# A helical minibinder against a SUF system NifU family protein

The binder covers a target surface made of an arginine-rich helix near the N-terminus, neighbouring cysteine-bearing loops and parts of helices further along the chain. The target is a bacterial Fe-S cluster assembly protein of the SUF system NifU family.

Target sequence: MSSDEARRLYQSLILEHGRAPHNYHKLEDATHTLEGNNPLCGDRYVLQLRIQDDHIEDAAFEGHGCAISMASASMMTDLIKSLSCEQAQTLFAQFQRITQGEPVLSESLPEELKAFSGLAEYPARIKCANLIWYTLQATLTQQNEPVSTE

Starting binder, 71 residues: NDEELIELLIEELEEMAQGENEGKRTPRQLRMDIEFIVDVFHDIPDRVSKESVERFREAASKLLELAERYQ

A model of the two together, with the target as the first chain:
């Protein structure tokens, strides 16, 4: 599969996750809850985590946003389950590099997150993709106030 | 493959055009989604049928007009 074919396949994943997001529900036994928003476009999500012994046992989210932010939240909540909080923060650091157009070792990045590698020229799309990850970071550092990209 | 991607793009546009957007998106969110779909379409090779291209173009244009009304 060529890199162009792989990129187009990843773009279809964004569309599918945007339409039918995974983990899109209230988490009944959440230990951590935090809201993030992007006031420029109106994206707004509540992230809920169940964290025990420094590991993310479950994750879910609710809210509204553009397809890119919804797909990012869907994929992130799938990927962070069973990770330690440190591993999740490391994953976010790699995601940030991808959305900014910086190189990342492909072996260290989950395949589906490569779908966001084309956003570097689109600042608004970068903010959409990163919103839920900024919310995650704030949740893991025990911030209590809603997160804003602005 | 490319054919599956174009069908997904067309399905998304047709769903939006049929009025399934009940005000759940802000006008800026709708514009961002349409522009993303159009950008993905432009990366697809020219082997897609002329009929599909025309359907895609018409649906995208109509949705962009709708998005401008909600600015």
């Amino acid at each position: 599969m060529s890199s162009d074919e792989a990129r187009r396949l990843y773009q279809s994943l964004i569309l599918e996750h945007g339409r039918a997001p995974h983990n899109y529900h209230k988490l009944e036994d959440a230990t951590h809850t935090l809201e993030g928003n992007n006031p420029l476009c109106g994206d707004r999500y509540v992230l809920q985590l169940r964290i025990q012994d420094d590991h993310i046992e479950d994750a879910a989210f609710e809210g509204h946003g553009c397809a890119i932010s919804m797909a990012s939240a869907s994929m992130m909540t799938d990927l962070i389950k069973s990770l330690s909080c440190e591993q999740a923060q490391t994953l976010f650091a790699q995601f940030q590099r991808i959305t900014q157009g910086e190189p990342v070792l492909s072996e260290s990045l989950p395949e589906e997150l490569k779908a966001f590698s084309g956003l570097a020229e689109y600042p608004a799309r970068i903010k959409c993709a990163n919103l839920i990850w900024y919310t995650l970071q704030a949740t893991l550092t025990q911030q209590n106030e809603p997160v804003s990209t602005e | 493959n490319d054919e599956e991607l174009i069908e997904l793009l067309i399905e998304e546009l047709e769903e939006m055009a049929q009025g399934e957007n009940e005000g759940k998106r802000t006008p800026r969110q709708l514009r961002m989604d349409i522009e993303f779909i159009v950008d993905v379409f432009h990366d697809i090779p020219d082997r897609v049928s002329k009929e599909s291209v025309e359907r895609f173009r018409e649906a995208a244009s109509k949705l962009l007009e709708l998005a401008e009304r909600y600015q």

Binder helix 1 lies along the target's R8 to R19, while helix 2 runs from the target's C41 and C66 past R125 to R7. All structures and outcomes here are computed, and none comes from an experiment. Each step is compared with the parent sequence, the best design up to that point. Substitutions always refer to the binder.

## The cysteine loops

Step 1 makes M32Y, replacing a helix 2 methionine that rests against the target's C41, A124, R125 and C128. The variant scores far below the parent sequence. It cannot be placed on the target with confidence, perhaps because a rigid ring does not fit the space that a flexible methionine fills.

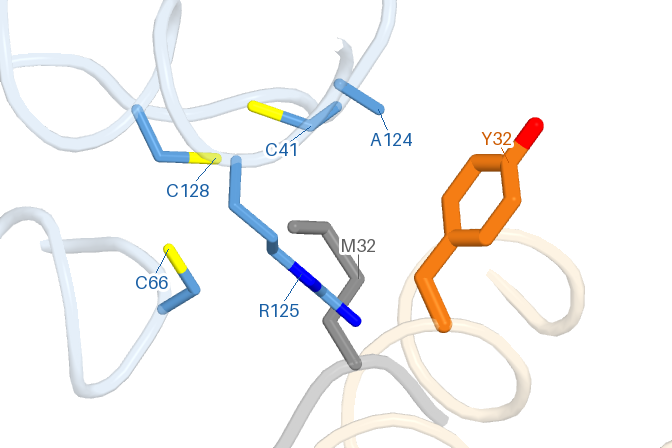
M32Y near target C41, R125 and C128, with the old side chain gray, the new one orange and target residues blue. Each close-up shows one of several predicted models, with close polar atoms joined by dashes; a bond that most other predictions lack is treated as absent in the text.

Step 2 is R25K+Q29N. Binder R25, in the loop before helix 2, has no lasting contact, while Q29 hydrogen-bonds to the target's D43 and C41 and G42 backbone and lies against G65 and C66. The pair gives a better predicted binder and is carried forward. N29 keeps these contacts except at G42, and K25 grazes target G65 and A67. The shorter amide may fit more snugly, though neither substitution is tested alone.

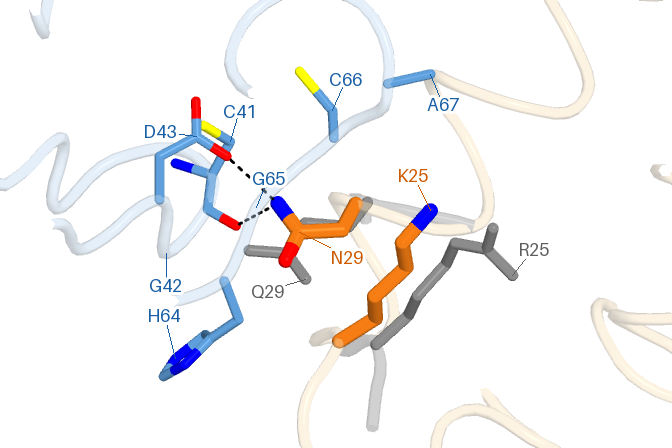
R25K+Q29N beside target C41, D43, G65 and C66.

## Helix 2 and the arginine-rich helix

In step 3, F36L replaces a ring seated among the target's I14, L15, I68 and R125. The design scores below the parent. Leucine retains only target L15, and binder L5 and L8 lose some packing. Leucine probably reaches too little of this largely hydrophobic pocket.

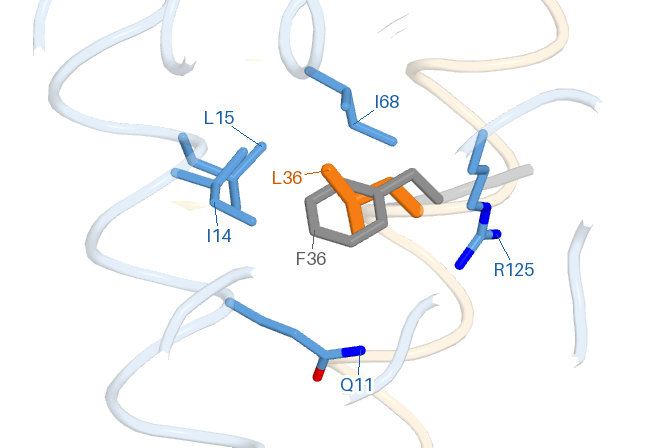
F36L among target I14, L15, I68 and R125.

Step 4 combines D33Y+F36V+D43N. Besides the pocket ring, this alters binder D33, which touches target C66 and bonds to the A67 backbone, and binder D43, which pairs with target R7 and hydrogen-bonds to Q11. The result is a far poorer predicted binder, with no reliable docked structure. A smaller residue at 36 and a bulkier one at 33 could each contribute.

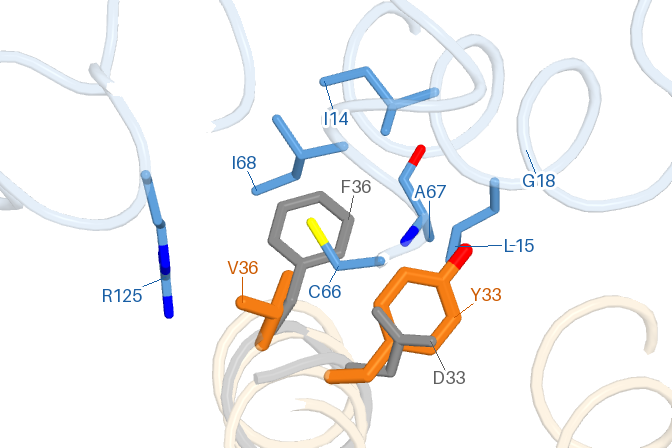
D33Y+F36V laid onto the parent's pose, near target L15, C66, A67 and I68.

Step 5 introduces L8Y in helix 1, where leucine contacts the target's S12, L15 and E16. It scores level with the parent, which stays in place. Tyrosine touches only target L15, and binder D2 and L5 lose their hold on target R8. Binder F36 gains contact with target Y10 and Q11, which may compensate.

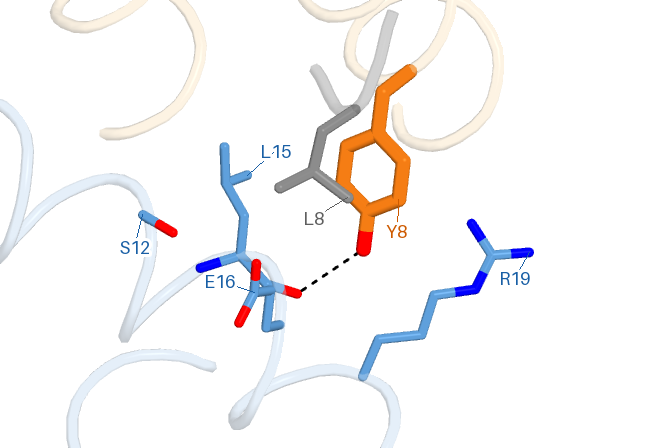
L8Y facing target S12, L15, E16 and R19.

Step 6 is R28K+F36Q+I44Y. Binder R28 lies on target L40 and C41 and bonds to the L40 backbone, F36 fills its pocket, and I44 has no regular partner. This variant scores far below the parent, and its position on the target is uncertain. A polar amide in the hydrophobic pocket is a plausible cause, although the substitutions cannot be separated.

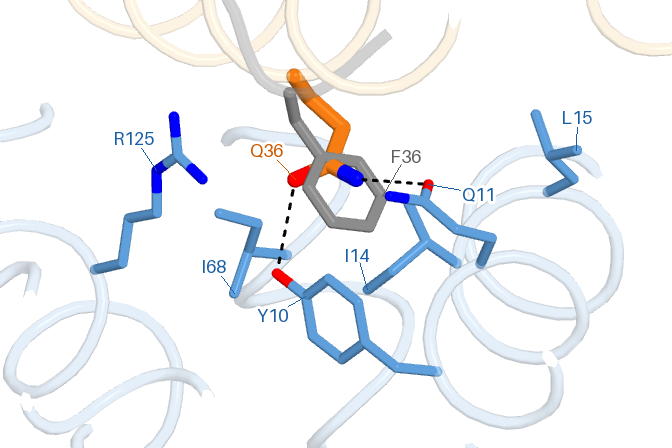
F36Q near target I14, L15, I68 and R125.

Step 7, F36A, trims the ring between target I14, L15, I68 and R125 to a methyl group. The variant is a far poorer predicted binder. Alanine just brushes target R125, and helix 1 packing shifts, with binder L5 moving from target R8 and S12 to Q11. The pocket is presumably left unfilled.

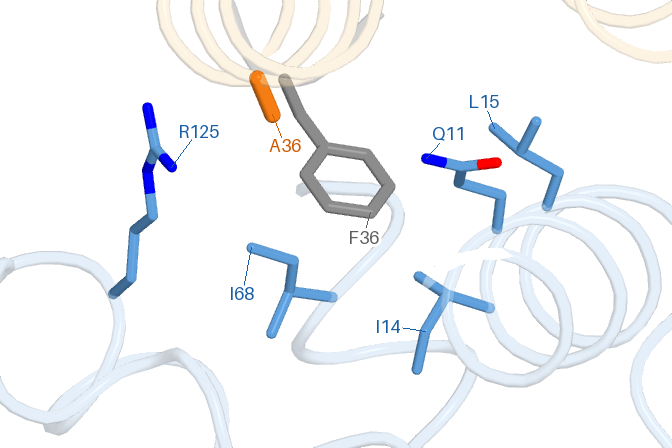
F36A with target I14, L15, I68 and R125.

Step 8 makes E12V, where the glutamate rests against target R19 without a salt bridge in the current parent. It scores above the parent and is kept. Valine only skims target R19, but binder L8 now packs against that arginine. A smaller, nonpolar neighbour may let the leucine settle there.

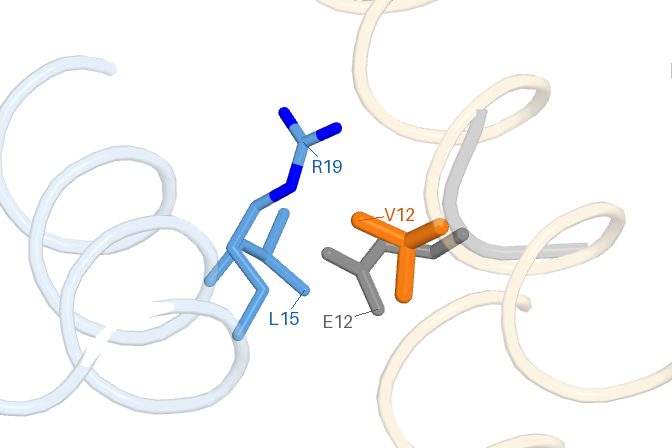
E12V beside target L15 and R19.

## Both ends of helix 2

Step 9 applies T26Y+N29D. Both original residues hydrogen-bond to the target's C41 backbone, and N29 also bonds to target D43. The outcome is a far poorer predicted binder. Y26 finds no stable partner, D29 makes only faint contact, and binder M32 loses target C128. Aspartate cannot donate the amide's hydrogen bonds and may be repelled by target D43, though losing threonine could matter too.

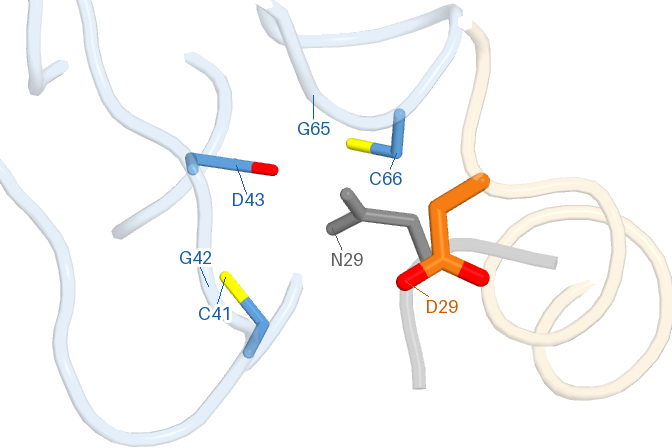
N29D near target C41, D43, G65 and C66.

In step 10, V40Y replaces a valine that sits against target Q11. The design scores below the parent. Tyrosine contacts target R8, Q11 and L15 and bonds to the R8 backbone, while binder K25 gains a bond to target G65. These added contacts do not explain the decline.

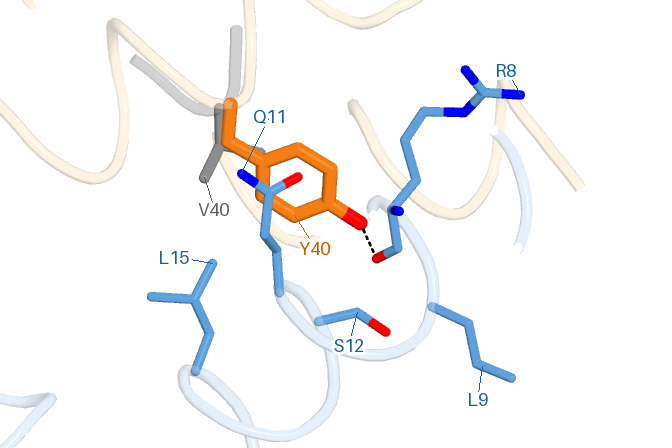
V40Y alongside target R8, Q11 and L15.

## The arginine-lined rim

Step 11 is L8V+E15S+D43N. Binder L8 spans target S12, L15, E16 and R19, while E15 and D43 form salt bridges with target R19 and R7, respectively. The combination is a poorer predicted binder. V8 hardly reaches the target, S15 loses contact, and N43 hydrogen-bonds to target R7 and Q11. Reduced packing at position 8 may be responsible, but it is not isolated from the lost charges.

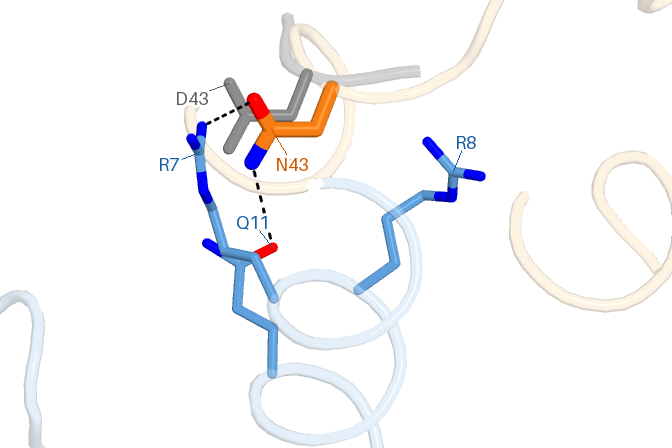
D43N facing target R7, R8 and Q11.

Step 12 tries L9M+R28F+D43N. Binder L9 touches target L15, R28 covers L40 and C41, and D43 engages R7 and Q11. The variant scores about the same as the parent and is not adopted. M9 and N43 make only slight contact, F28 keeps target C41, and binder I37 picks up target L15. The salt bridge to R7 appears dispensable in this combination.

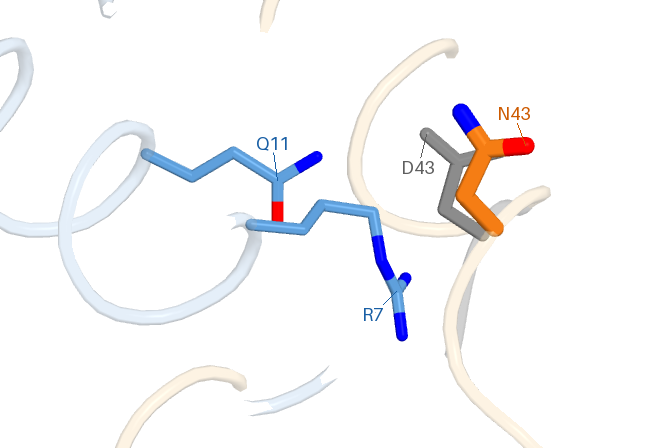
D43N next to target R7 and Q11.

Step 13 combines L8F+V12T+E35R. Binder L8 lies across the target helix from S12 to R19, V12 skims R19, and E35 grazes R125. It scores below the parent. F8 keeps the leucine's contacts except target R19, to which T12 now hydrogen-bonds. R35 brings a positive charge near target R125, so repulsion is one possible contributor.

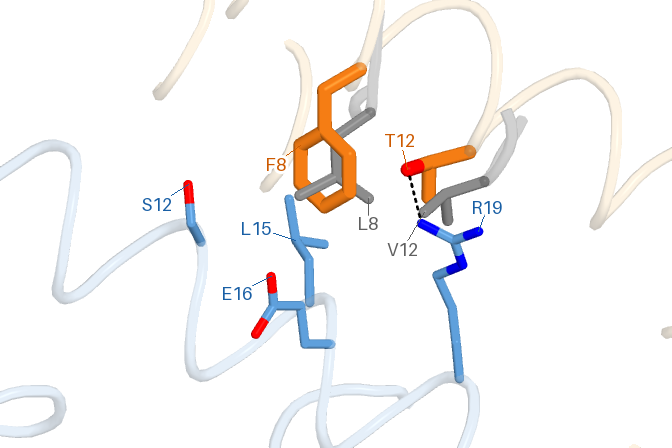
L8F+V12T against target S12, L15, E16 and R19.

## The pocket and its surroundings

Step 14 makes F36M, again replacing the ring among target I14, L15, I68 and R125. Predicted binding is essentially unchanged, and the parent keeps phenylalanine. Methionine contacts both target I14 and I68, suggesting that a long, flexible hydrophobic chain can reach far enough to stand in for the ring.

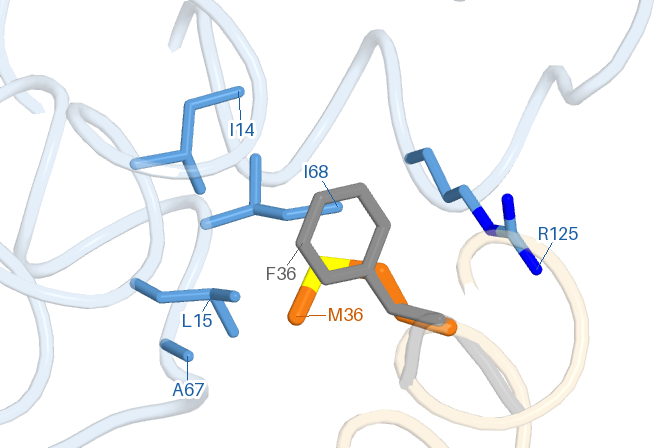
F36M among target I14, L15, I68 and R125.

Step 15 exchanges the same pocket residue through F36I. This is a poorer predicted binder. Isoleucine holds only target I68, although binder M32 gains target C66. As with leucine, a shorter branched chain seems unable to span the pocket.

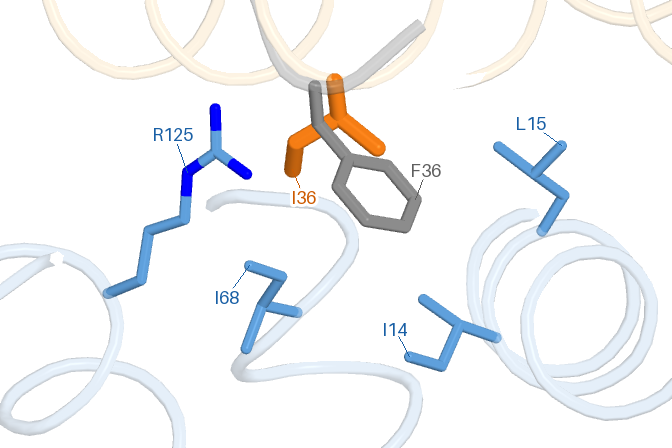
F36I surrounded by target I14, L15, I68 and R125.

In step 16, E15A replaces a glutamate that forms a salt bridge with target R19. The variant scores on a par with the parent and is not kept. Alanine has no persistent contact, so the bridge seems to add little, perhaps because water competes for charges at the rim.

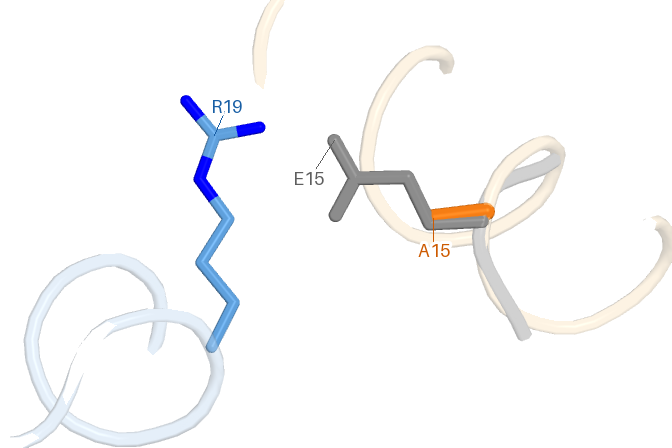
E15A opposite target R19.

## The loop contacts and the rim

Step 17 is N29S, at the asparagine that bonds to target C41 and D43 and rests on G65 and C66. It scores about even with the parent, so asparagine stays. Serine keeps the packing without those hydrogen bonds, while binder K24 and K25 gain bonds to the target's G65 backbone. A small side chain may let the loop move closer and offset the loss.

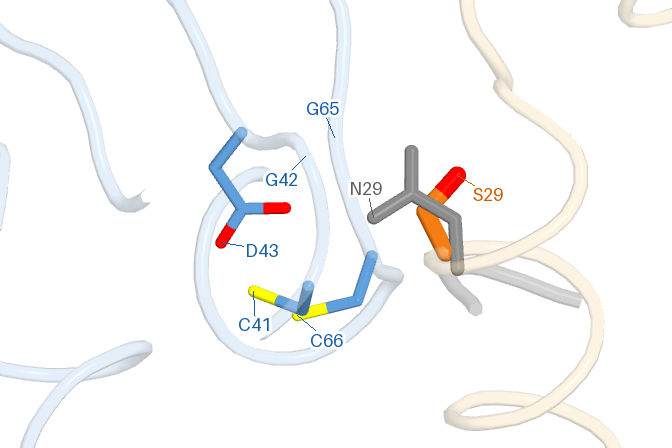
N29S beside target C41, D43, G65 and C66.

Step 18 applies R28K+N29Q+D33S to the residues covering target L40 and C41, the C41 and G65 loops, and C66 and A67, respectively. The design scores far below the parent. K28 and S33 bond to the target backbone but pack less, Q29 shifts toward target G42 and away from C41 and D43, and binder M32 loses target C128. The whole patch probably loosens, with no single substitution identifiable as the cause.

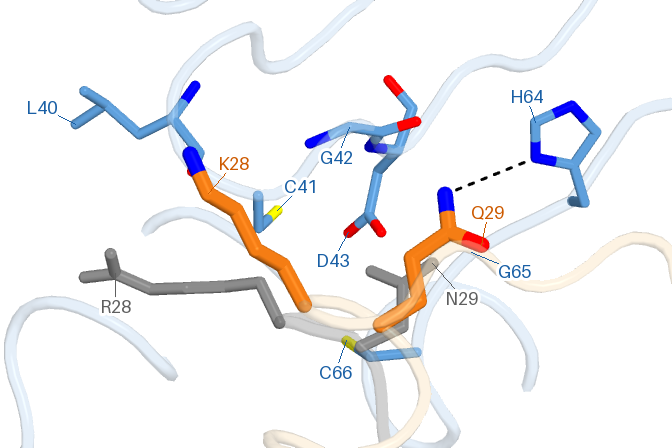
R28K+N29Q near target L40, C41, G42 and G65.

Step 19 is E11R+M16E+D43E. Binder E11 forms a salt bridge with target R19, M16 has no consistent contact, and D43 pairs with target R7 and bonds to Q11. The variant is a far better predicted binder and becomes the parent sequence. R11 packs against target R19 despite their like charges, E16 remains out of contact, and E43 lies against R7 and keeps the Q11 bond. Binder V12 and I37 gain packing on target L15, while L8 loses R19. Closer packing around L15 may help, but the contacts do not clearly explain so large a gain or assign it to one substitution.

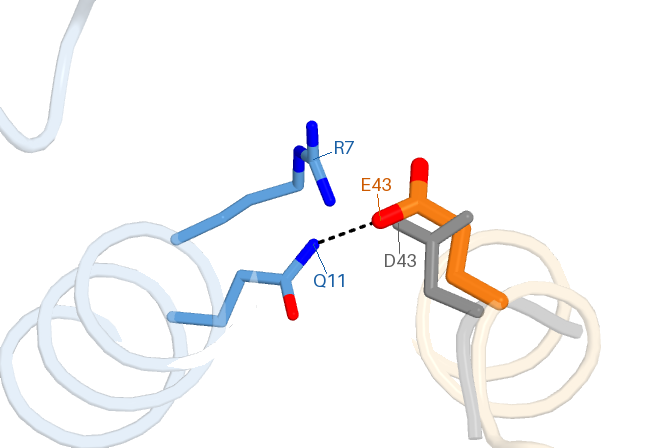
D43E alongside target R7 and Q11.

## The complete interface

The best design carries E11R+E12V+M16E+R25K+Q29N+D43E. It is a far better predicted binder than the starting sequence, and its interface is modelled with confidence.

Final binder sequence: NDEELIELLIRVLEEEAQGENEGKKTPRNLRMDIEFIVDVFHEIPDRVSKESVERFREAASKLLELAERYQ

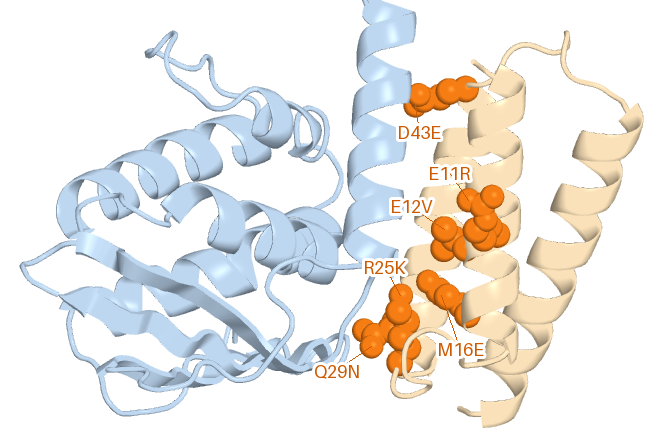
The whole final complex, with the target pale blue, the binder pale orange and side chains that differ from the start as orange spheres.

## What the predictions favor on this target

Helix 2 appears to carry the interface. At binder position 36, the predictions favor phenylalanine or methionine, hydrophobic side chains long enough to reach both target I14 and I68. They disfavor leucine, isoleucine and especially alanine. They prefer methionine to tyrosine at 32, near target C41 and C128, and valine to tyrosine at 40.

Against the cysteine loops, the predictions favor a compact, neutral polar residue at binder position 29, either asparagine or serine. T26 and D33 bond to the target backbone and seem worth retaining, although they are changed only in combinations. Acid at 29 and added positive charge near target R125 are suspect on similarly indirect evidence.

Along the arginine-rich helix, the favored design surrounds target L15 with binder L8, V12, F36 and I37. Charge pairing with target R19 appears optional, since valine scores above glutamate at 12 and alanine matches glutamate at 15. Binder R11, E16 and E43 are favored as a set, with their individual contributions unresolved.